Interviewer: The target is a bacterial TnsA endonuclease C-terminal domain-containing protein, with the sequence: KKKLAEDWDKLKPKFRAAHRYAADKGWKFKIISETRLYDQYWENINFLKKFRRSHIDAVDQQLLLDTLQKLGQSTINQLPAHLFKDKTNVLKGIHQVWALVAKRMIACDLYCPLTAETVIWVNQNDAFVRNI

The starting minibinder is: SNEEILLYLHEARRALAQVASQAKSRGDLPEMREFLAMITEAVDAAIDILNAPPAVKELLREQFSRQAESFRRALDEAERAS

A model of the two together, with the target as the first chain:
Amino acid sequence: KKKLAEDWDKLKPKFRAAHRYAADKGWKFKIISETRLYDQYWENINFLKKFRRSHIDAVDQQLLLDTLQKLGQSTINQLPAHLFKDKTNVLKGIHQVWALVAKRMIACDLYCPLTAETVIWVNQNDAFVRNI
Amino acid sequence: SNEEILLYLHEARRALAQVASQAKSRGDLPEMREFLAMITEAVDAAIDILNAPPAVKELLREQFSRQAESFRRALDEAERAS
């Protein structure tokens, strides 16, 4: 609901209350964030390291970001295919999309496997950019 | 942060899956339905505050809805078996 959208600090305890409720009942489950056993996130960070210093053509960058913003969301393979006709430019585009993800200009869910079908969107939050 | 919100959404879905797997061996099904209600409220609010385009928020709502439905079906099945 809209009234809860204003304060993540107030919402986070609701998740913890649900977890405590479950624990009080004796139900068993693992919490990913406490154990750092969520290897997917760290695998994705390691994958993206090789793209952090990649050159991105300035014209391509503007086209990719403008188009993604207009679409709202796309995928790694669909966005370059939308913009470029030939296979070589599509492959170059895919590489540049990964580079934009590594630079935090394009966002995705880093807790899911990163694939050609990974959903992407323009990064809406400067906090992600600062944390790179 | 958006990254923390996404983590909590993943934890919520995983918690539902793990609790649902215990439904047949436990007699506290009404309590499990209450747990679903608590998690659903928190997830809906978290998606609302996520800084992402509406299309992305809709995909996340659909993801959670599928997990919630799977949870309900597991509880219904456990209830019929009891």

Designer: Each change's effect is inferred from a model of the complex, so structures and outcomes alike are computed, not measured.

Interviewer: What does E4A/N51Y do?

Designer: It is predicted to be harmless. In the binder's first helix, A4 still touches target W8 but gives up glutamate's hydrogen bond to it and the salt bridge with K12. Loop residue 51 trades a hydrogen bond to target Q124's backbone for a backbone bond to W121, and the tyrosine lies against W121, N123 and Q124. Loss and gain may cancel. The starting design remains the parent.

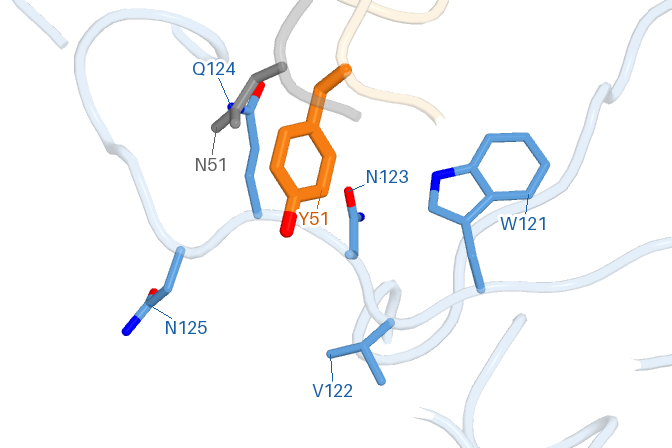
N51Y near target W121, N123 and Q124, with the old side chain gray, the new one orange and target residues blue. The close-ups each come from a single predicted structure, whose polar contacts are dashed; only those that persist from model to model count as bonds in the text.

Interviewer: And Q22F/D48N?

Designer: Computed binding goes down. F22, in helix 1, still rests on target W27 and K28, but a phenyl ring cannot make glutamine's hydrogen bond to the K28 backbone, which may explain the drop. Position 48 has no lasting target contact either way. Neither change is kept.

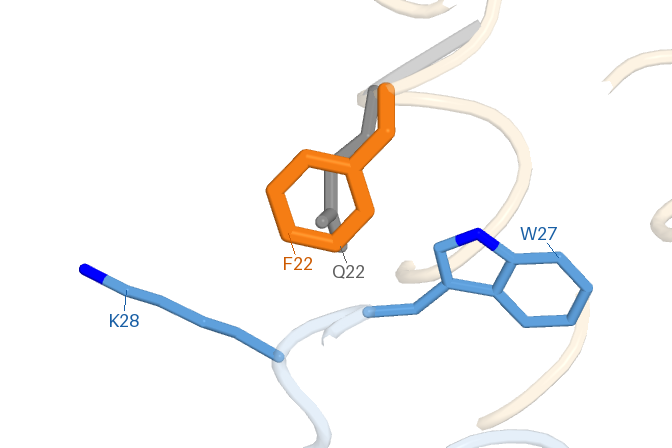
Q22F beside target W27 and K28.

Interviewer: What about A45V/L59E?

Designer: The pair is predicted to be very harmful, and is dropped. In the parent, A45 in helix 2 meets target L11, and L59 in helix 3 meets target V119. Extra bulk or a charge could disturb these nonpolar contacts, but the candidate has no reliable placement on the target to inspect.

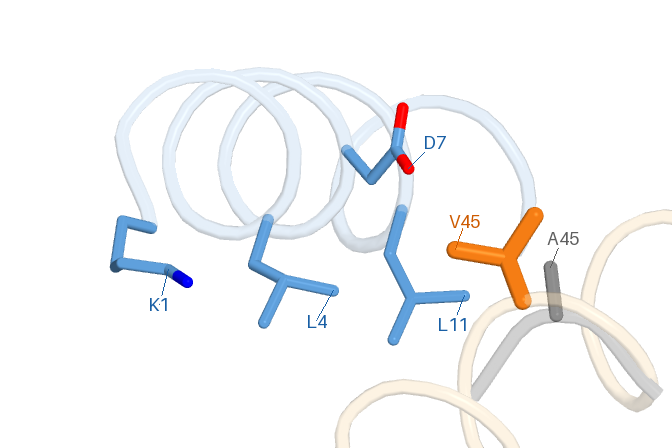
A45V with target L4, D7 and L11.

Interviewer: How does L9S/Q18Y fare?

Designer: Computed binding falls sharply, so the parent stays. Both sit in helix 1. Position 9 only grazes target F15, before and after. Q18 lay against target F29 and hydrogen-bonded to the K30 backbone, whereas tyrosine abandons both for I32. That lost anchor is a plausible cause, though serine may also weaken the helix.

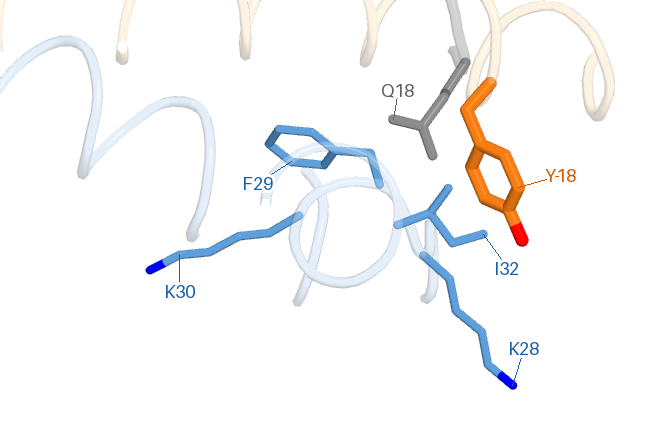
Q18Y among target F29, K30 and I32.

Interviewer: What happens with M38E/L59A?

Designer: It is predicted to be strongly harmful, and is discarded. M38, in helix 2, covered target A17, A18 and Y21, a largely nonpolar patch that probably suits a carboxylate poorly. The binder now docks differently, with E38 against target W42. A59 still reaches target V119.

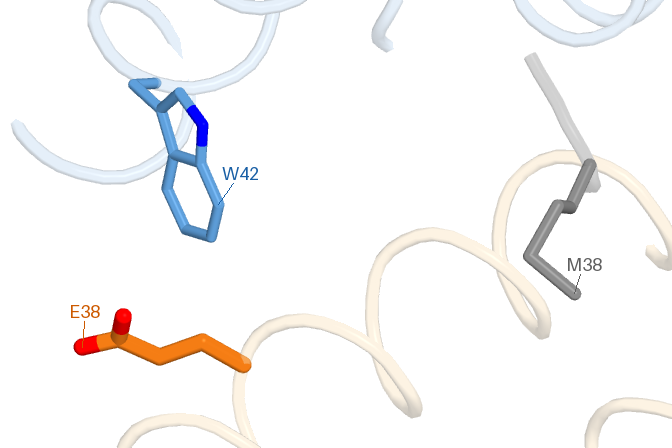
M38E and target W42, with the old binder laid onto the new pose.

Interviewer: And A15L/N51Y?

Designer: Computed binding goes up, and this becomes the parent. A15, in helix 1, hardly reached target H19, while leucine contacts both H19 and F29. Y51 again lies along target W121, N123 and Q124. Leucine may fill spare room, but neither change appears alone, so the credit is shared.

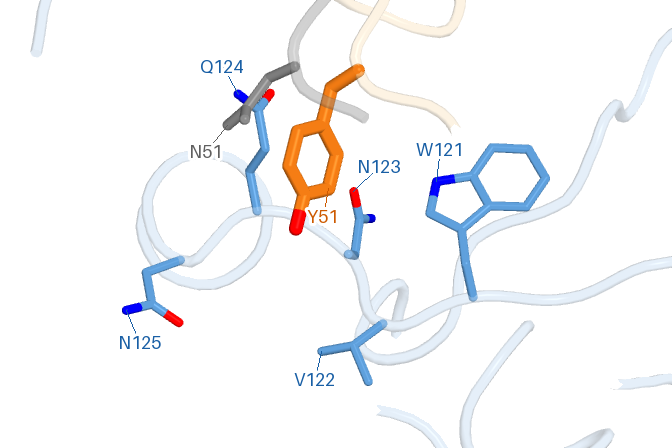
N51Y alongside target W121, N123 and Q124.

Interviewer: What does H10K/I49F do to that parent?

Designer: The prediction is that it is severely harmful, so it is left behind. H10, in helix 1, hydrogen-bonded to target D109 and leaned on Y111. I49, in helix 2, nestled among target L4, D7, W8 and L11. Lysine lacks histidine's ring and phenylalanine may be too large, but without a trustworthy docked structure these remain guesses.

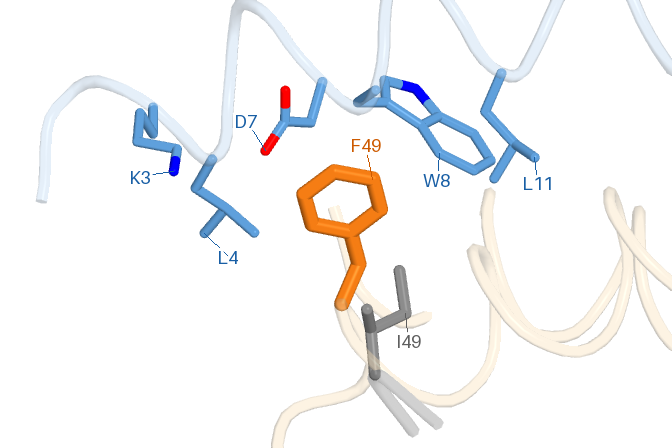
I49F with target L4, D7, W8 and L11.

Interviewer: How about E3D/Q67R?

Designer: That is predicted to be helpful, and both changes carry forward. Near the start of helix 1, the shorter D3 keeps the salt bridge to target R104, while losing E3's hydrogen bond to Y41 and its contact with L110. Position 67, in helix 3, makes no consistent target contact as either residue. The contacts don't explain the gain.

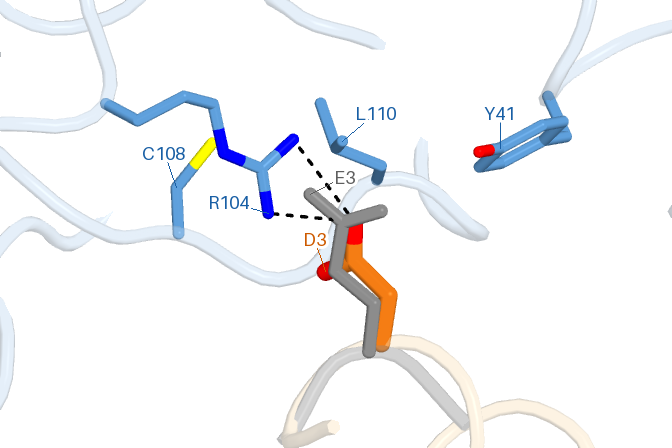
E3D near target Y41, R104 and L110.

Interviewer: And E4A/V56M?

Designer: Computed binding goes down, and the parent stands. In helix 3, M56 keeps valine's contact with target W121 and adds V119. A4 again forfeits the hydrogen bond to target W8 and the salt bridge with K12. Those polar links may be worth more than the added packing, though methionine could carry its own cost.

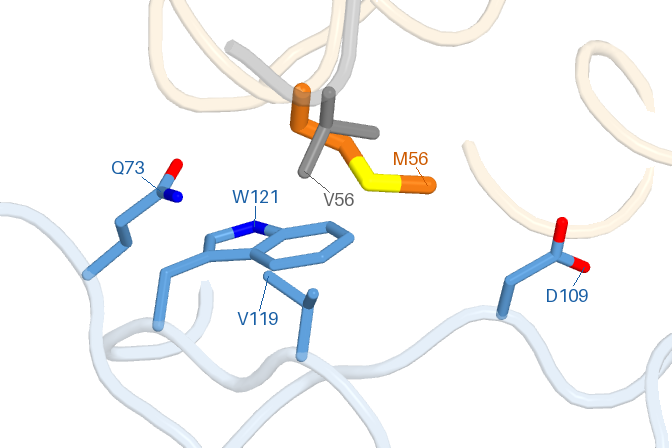
V56M beside target V119 and W121.

Interviewer: What comes of L15N/E34L?

Designer: A steep drop in computed binding, so neither is kept. N15 retains target F29 and gains a hydrogen bond to the K30 backbone, but leaves H19, and binder Q18 slips off F29. In helix 2, L34 still touches target Y21 but cannot hydrogen-bond to it as glutamate did. A polar group may suit the first site poorly, and a nonpolar one the second.

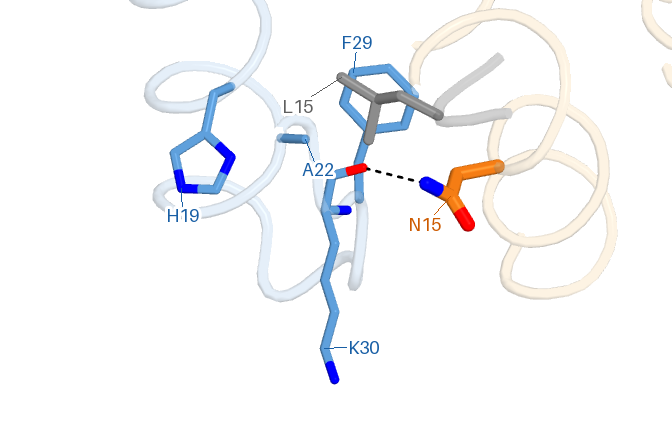
L15N with target H19, F29 and K30.

Interviewer: What about L7H/L9F/Q18R, all in helix 1?

Designer: Together they are predicted to be harmful, and are set aside. L7 touched target I32 and Y111; histidine keeps Y111 but trades I32 for L37 and Y38. F9 has no stable target contact. R18 stays on target F29 without the bond to the K30 backbone, and binder E11 loses its bond to the I32 backbone. As with Q18Y, losing hold of this stretch of backbone may matter.

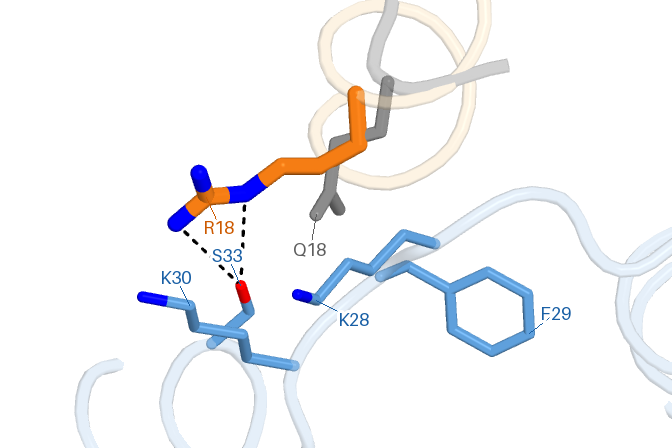
Q18R near target F29 and K30.

Interviewer: And E4Q/M38Q?

Designer: Computed binding declines, leaving the parent in place. Q4 preserves the hydrogen bond to target W8 but, being neutral, forms no salt bridge with K12. Q38 comes away from target A17, A18 and Y21. This fits a preference for nonpolar packing at 38, although the missing charge at 4 could contribute.

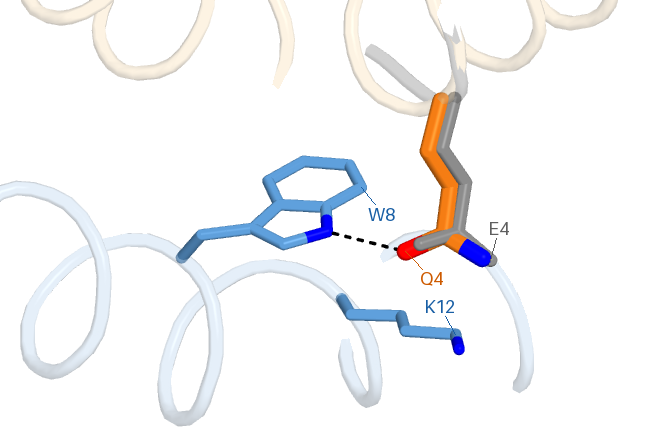
E4Q beside target W8 and K12.

Interviewer: How does N2D/A42L turn out?

Designer: It is predicted to be harmful, and isn't kept. D2, in helix 1, gains a hydrogen bond to target N125 where asparagine had no regular partner. L42, in helix 2, adds target K14 to alanine's contact with F15. However, binder A12 loses target F15, L6 loses Y111 and H10 loses L37. The larger leucine may nudge helix 1 out of place.

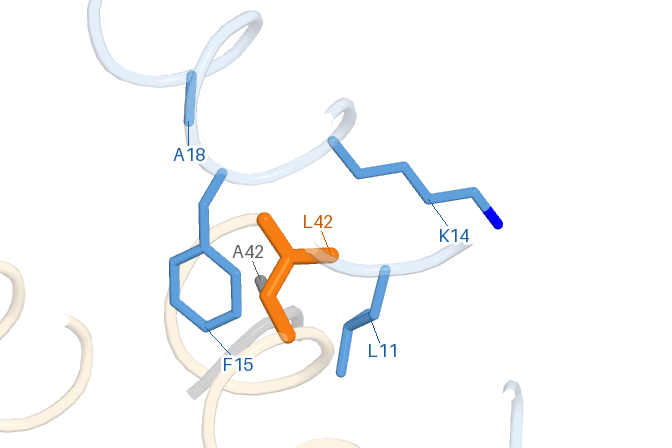
A42L with target K14 and F15.

Interviewer: What does L15V/D28F/M32F do?

Designer: Computed binding goes far down, and the candidate is dropped. V15 only brushes target F29. Loop residue D28 hydrogen-bonded to target W27, and M32 in helix 2 rested against that ring. Both leave it as the binder shifts to another pose, with F28 on target A18 and Y21, and F32 on W8, F15, A18 and H19. The fit around W27 may help set the binder's position.

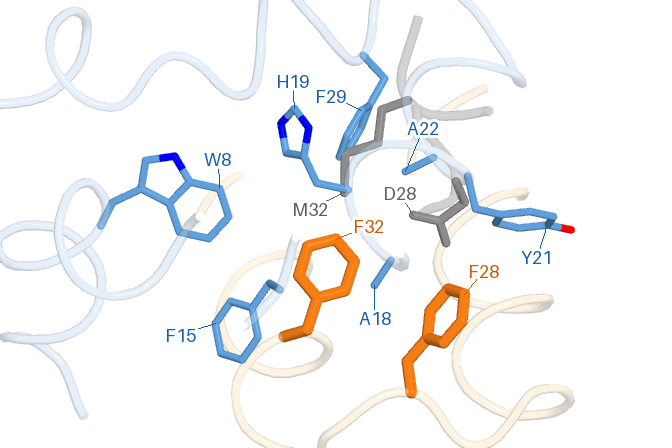
M32F and D28F with target W8, F15, A18, H19 and Y21, the old binder laid onto the new pose.

Interviewer: And F35Y/A45G/L59A?

Designer: This is predicted to be helpful, and becomes the parent. Y35, in helix 2, keeps phenylalanine's contacts with target A18, Y21, A22 and W27. G45 scarcely meets target L11, and position 59 was already clear of the target in the previous parent. Binder L7 gains target L37 and A42 gains K14, while L15 loses H19. The helices may settle differently, but the contacts single out no cause. L59A's presence here does suggest that M38E drove that earlier pair's fall.

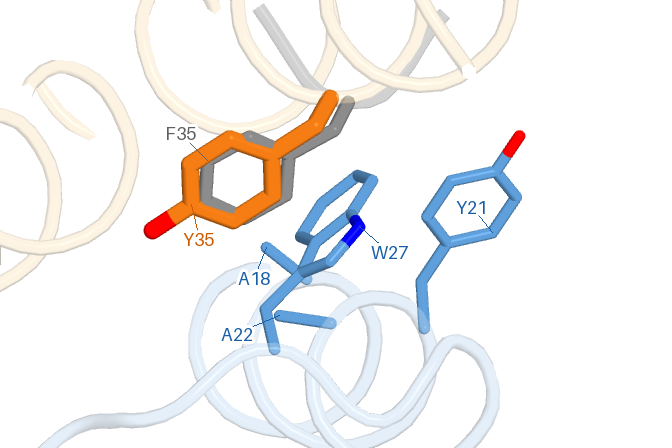
F35Y among target A18, Y21, A22 and W27.

Interviewer: What about E4N/L7Y/A42M?

Designer: Computed binding drops heavily, so the parent is retained. The changes remove E4's salt bridge to target K12, enlarge L7 where it fits among target I32, L37, Y38 and Y111, and enlarge A42 against target K14 and F15. Crowding is plausible, but the model finds no dependable arrangement to confirm it.

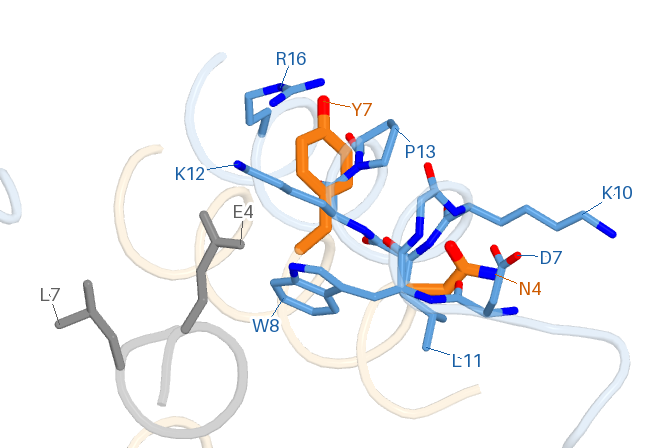
L7Y and E4N with target W8, L11 and K12, the candidate laid onto the parent's pose.

Interviewer: And L6M/L9A/R14Y?

Designer: These helix 1 changes are predicted to be harmful, and are not adopted. M6 keeps target D109 and Y111 and adds W121, while Y14 touches target L37 as arginine did. A9 loses leucine's faint contact with target F15, and binder A12 loses F15 too. Those small differences offer no clear explanation.

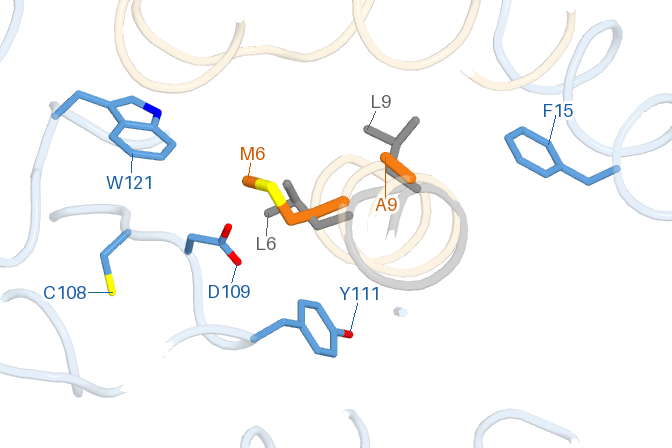
L6M and L9A near target F15, D109, Y111 and W121.

Interviewer: Which design is best overall?

Designer: The one carrying E3D/A15L/F35Y/A45G/N51Y/L59A/Q67R. Its computed binding is far above the start's, and its interface is confidently predicted. Its sequence is: SNDEILLYLHEARRLLAQVASQAKSRGDLPEMREYLAMITEAVDGAIDILYAPPAVKEALREQFSRRAESFRRALDEAERAS

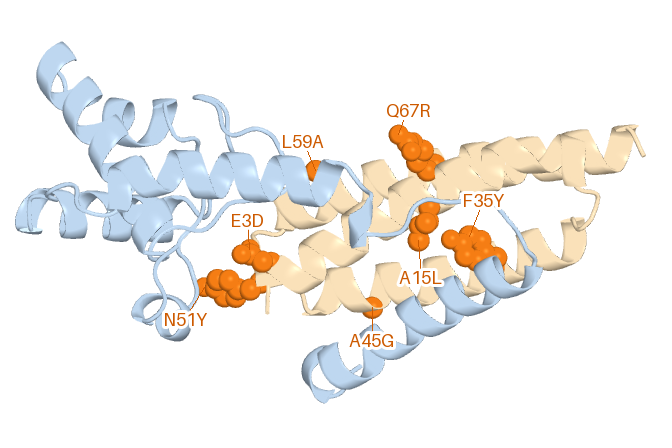
The final complex, with the target pale blue, the binder pale orange and side chains that differ from the start as orange spheres.

Interviewer: What does this target want from a binder?

Designer: Since the changes came in groups, single-position preferences are inferences. The predictions favor nonpolar packing along helices 1 and 2: leucine at 7 by target I32 and Y111, leucine at 15 on F29, an aromatic at 35 and methionine at 38 by A18 and Y21, and isoleucine at 49 by W8 and L11. In the following loop, tyrosine at 51 fits against target W121.

They also favor well-placed polar partners: aspartate at 3 for target R104, glutamate at 4 for W8 and K12, histidine at 10 for D109, glutamines at 18 and 22 for the K30 and K28 backbone, aspartate at 28 for W27, and glutamate at 34 for Y21.

The predictions argue against polar residues at 15 or 38, added bulk at 42, 45 or 49, and aromatics that displace hydrogen bonds at 18, 22 or 28. Extra contacts alone are no assurance of stronger computed binding.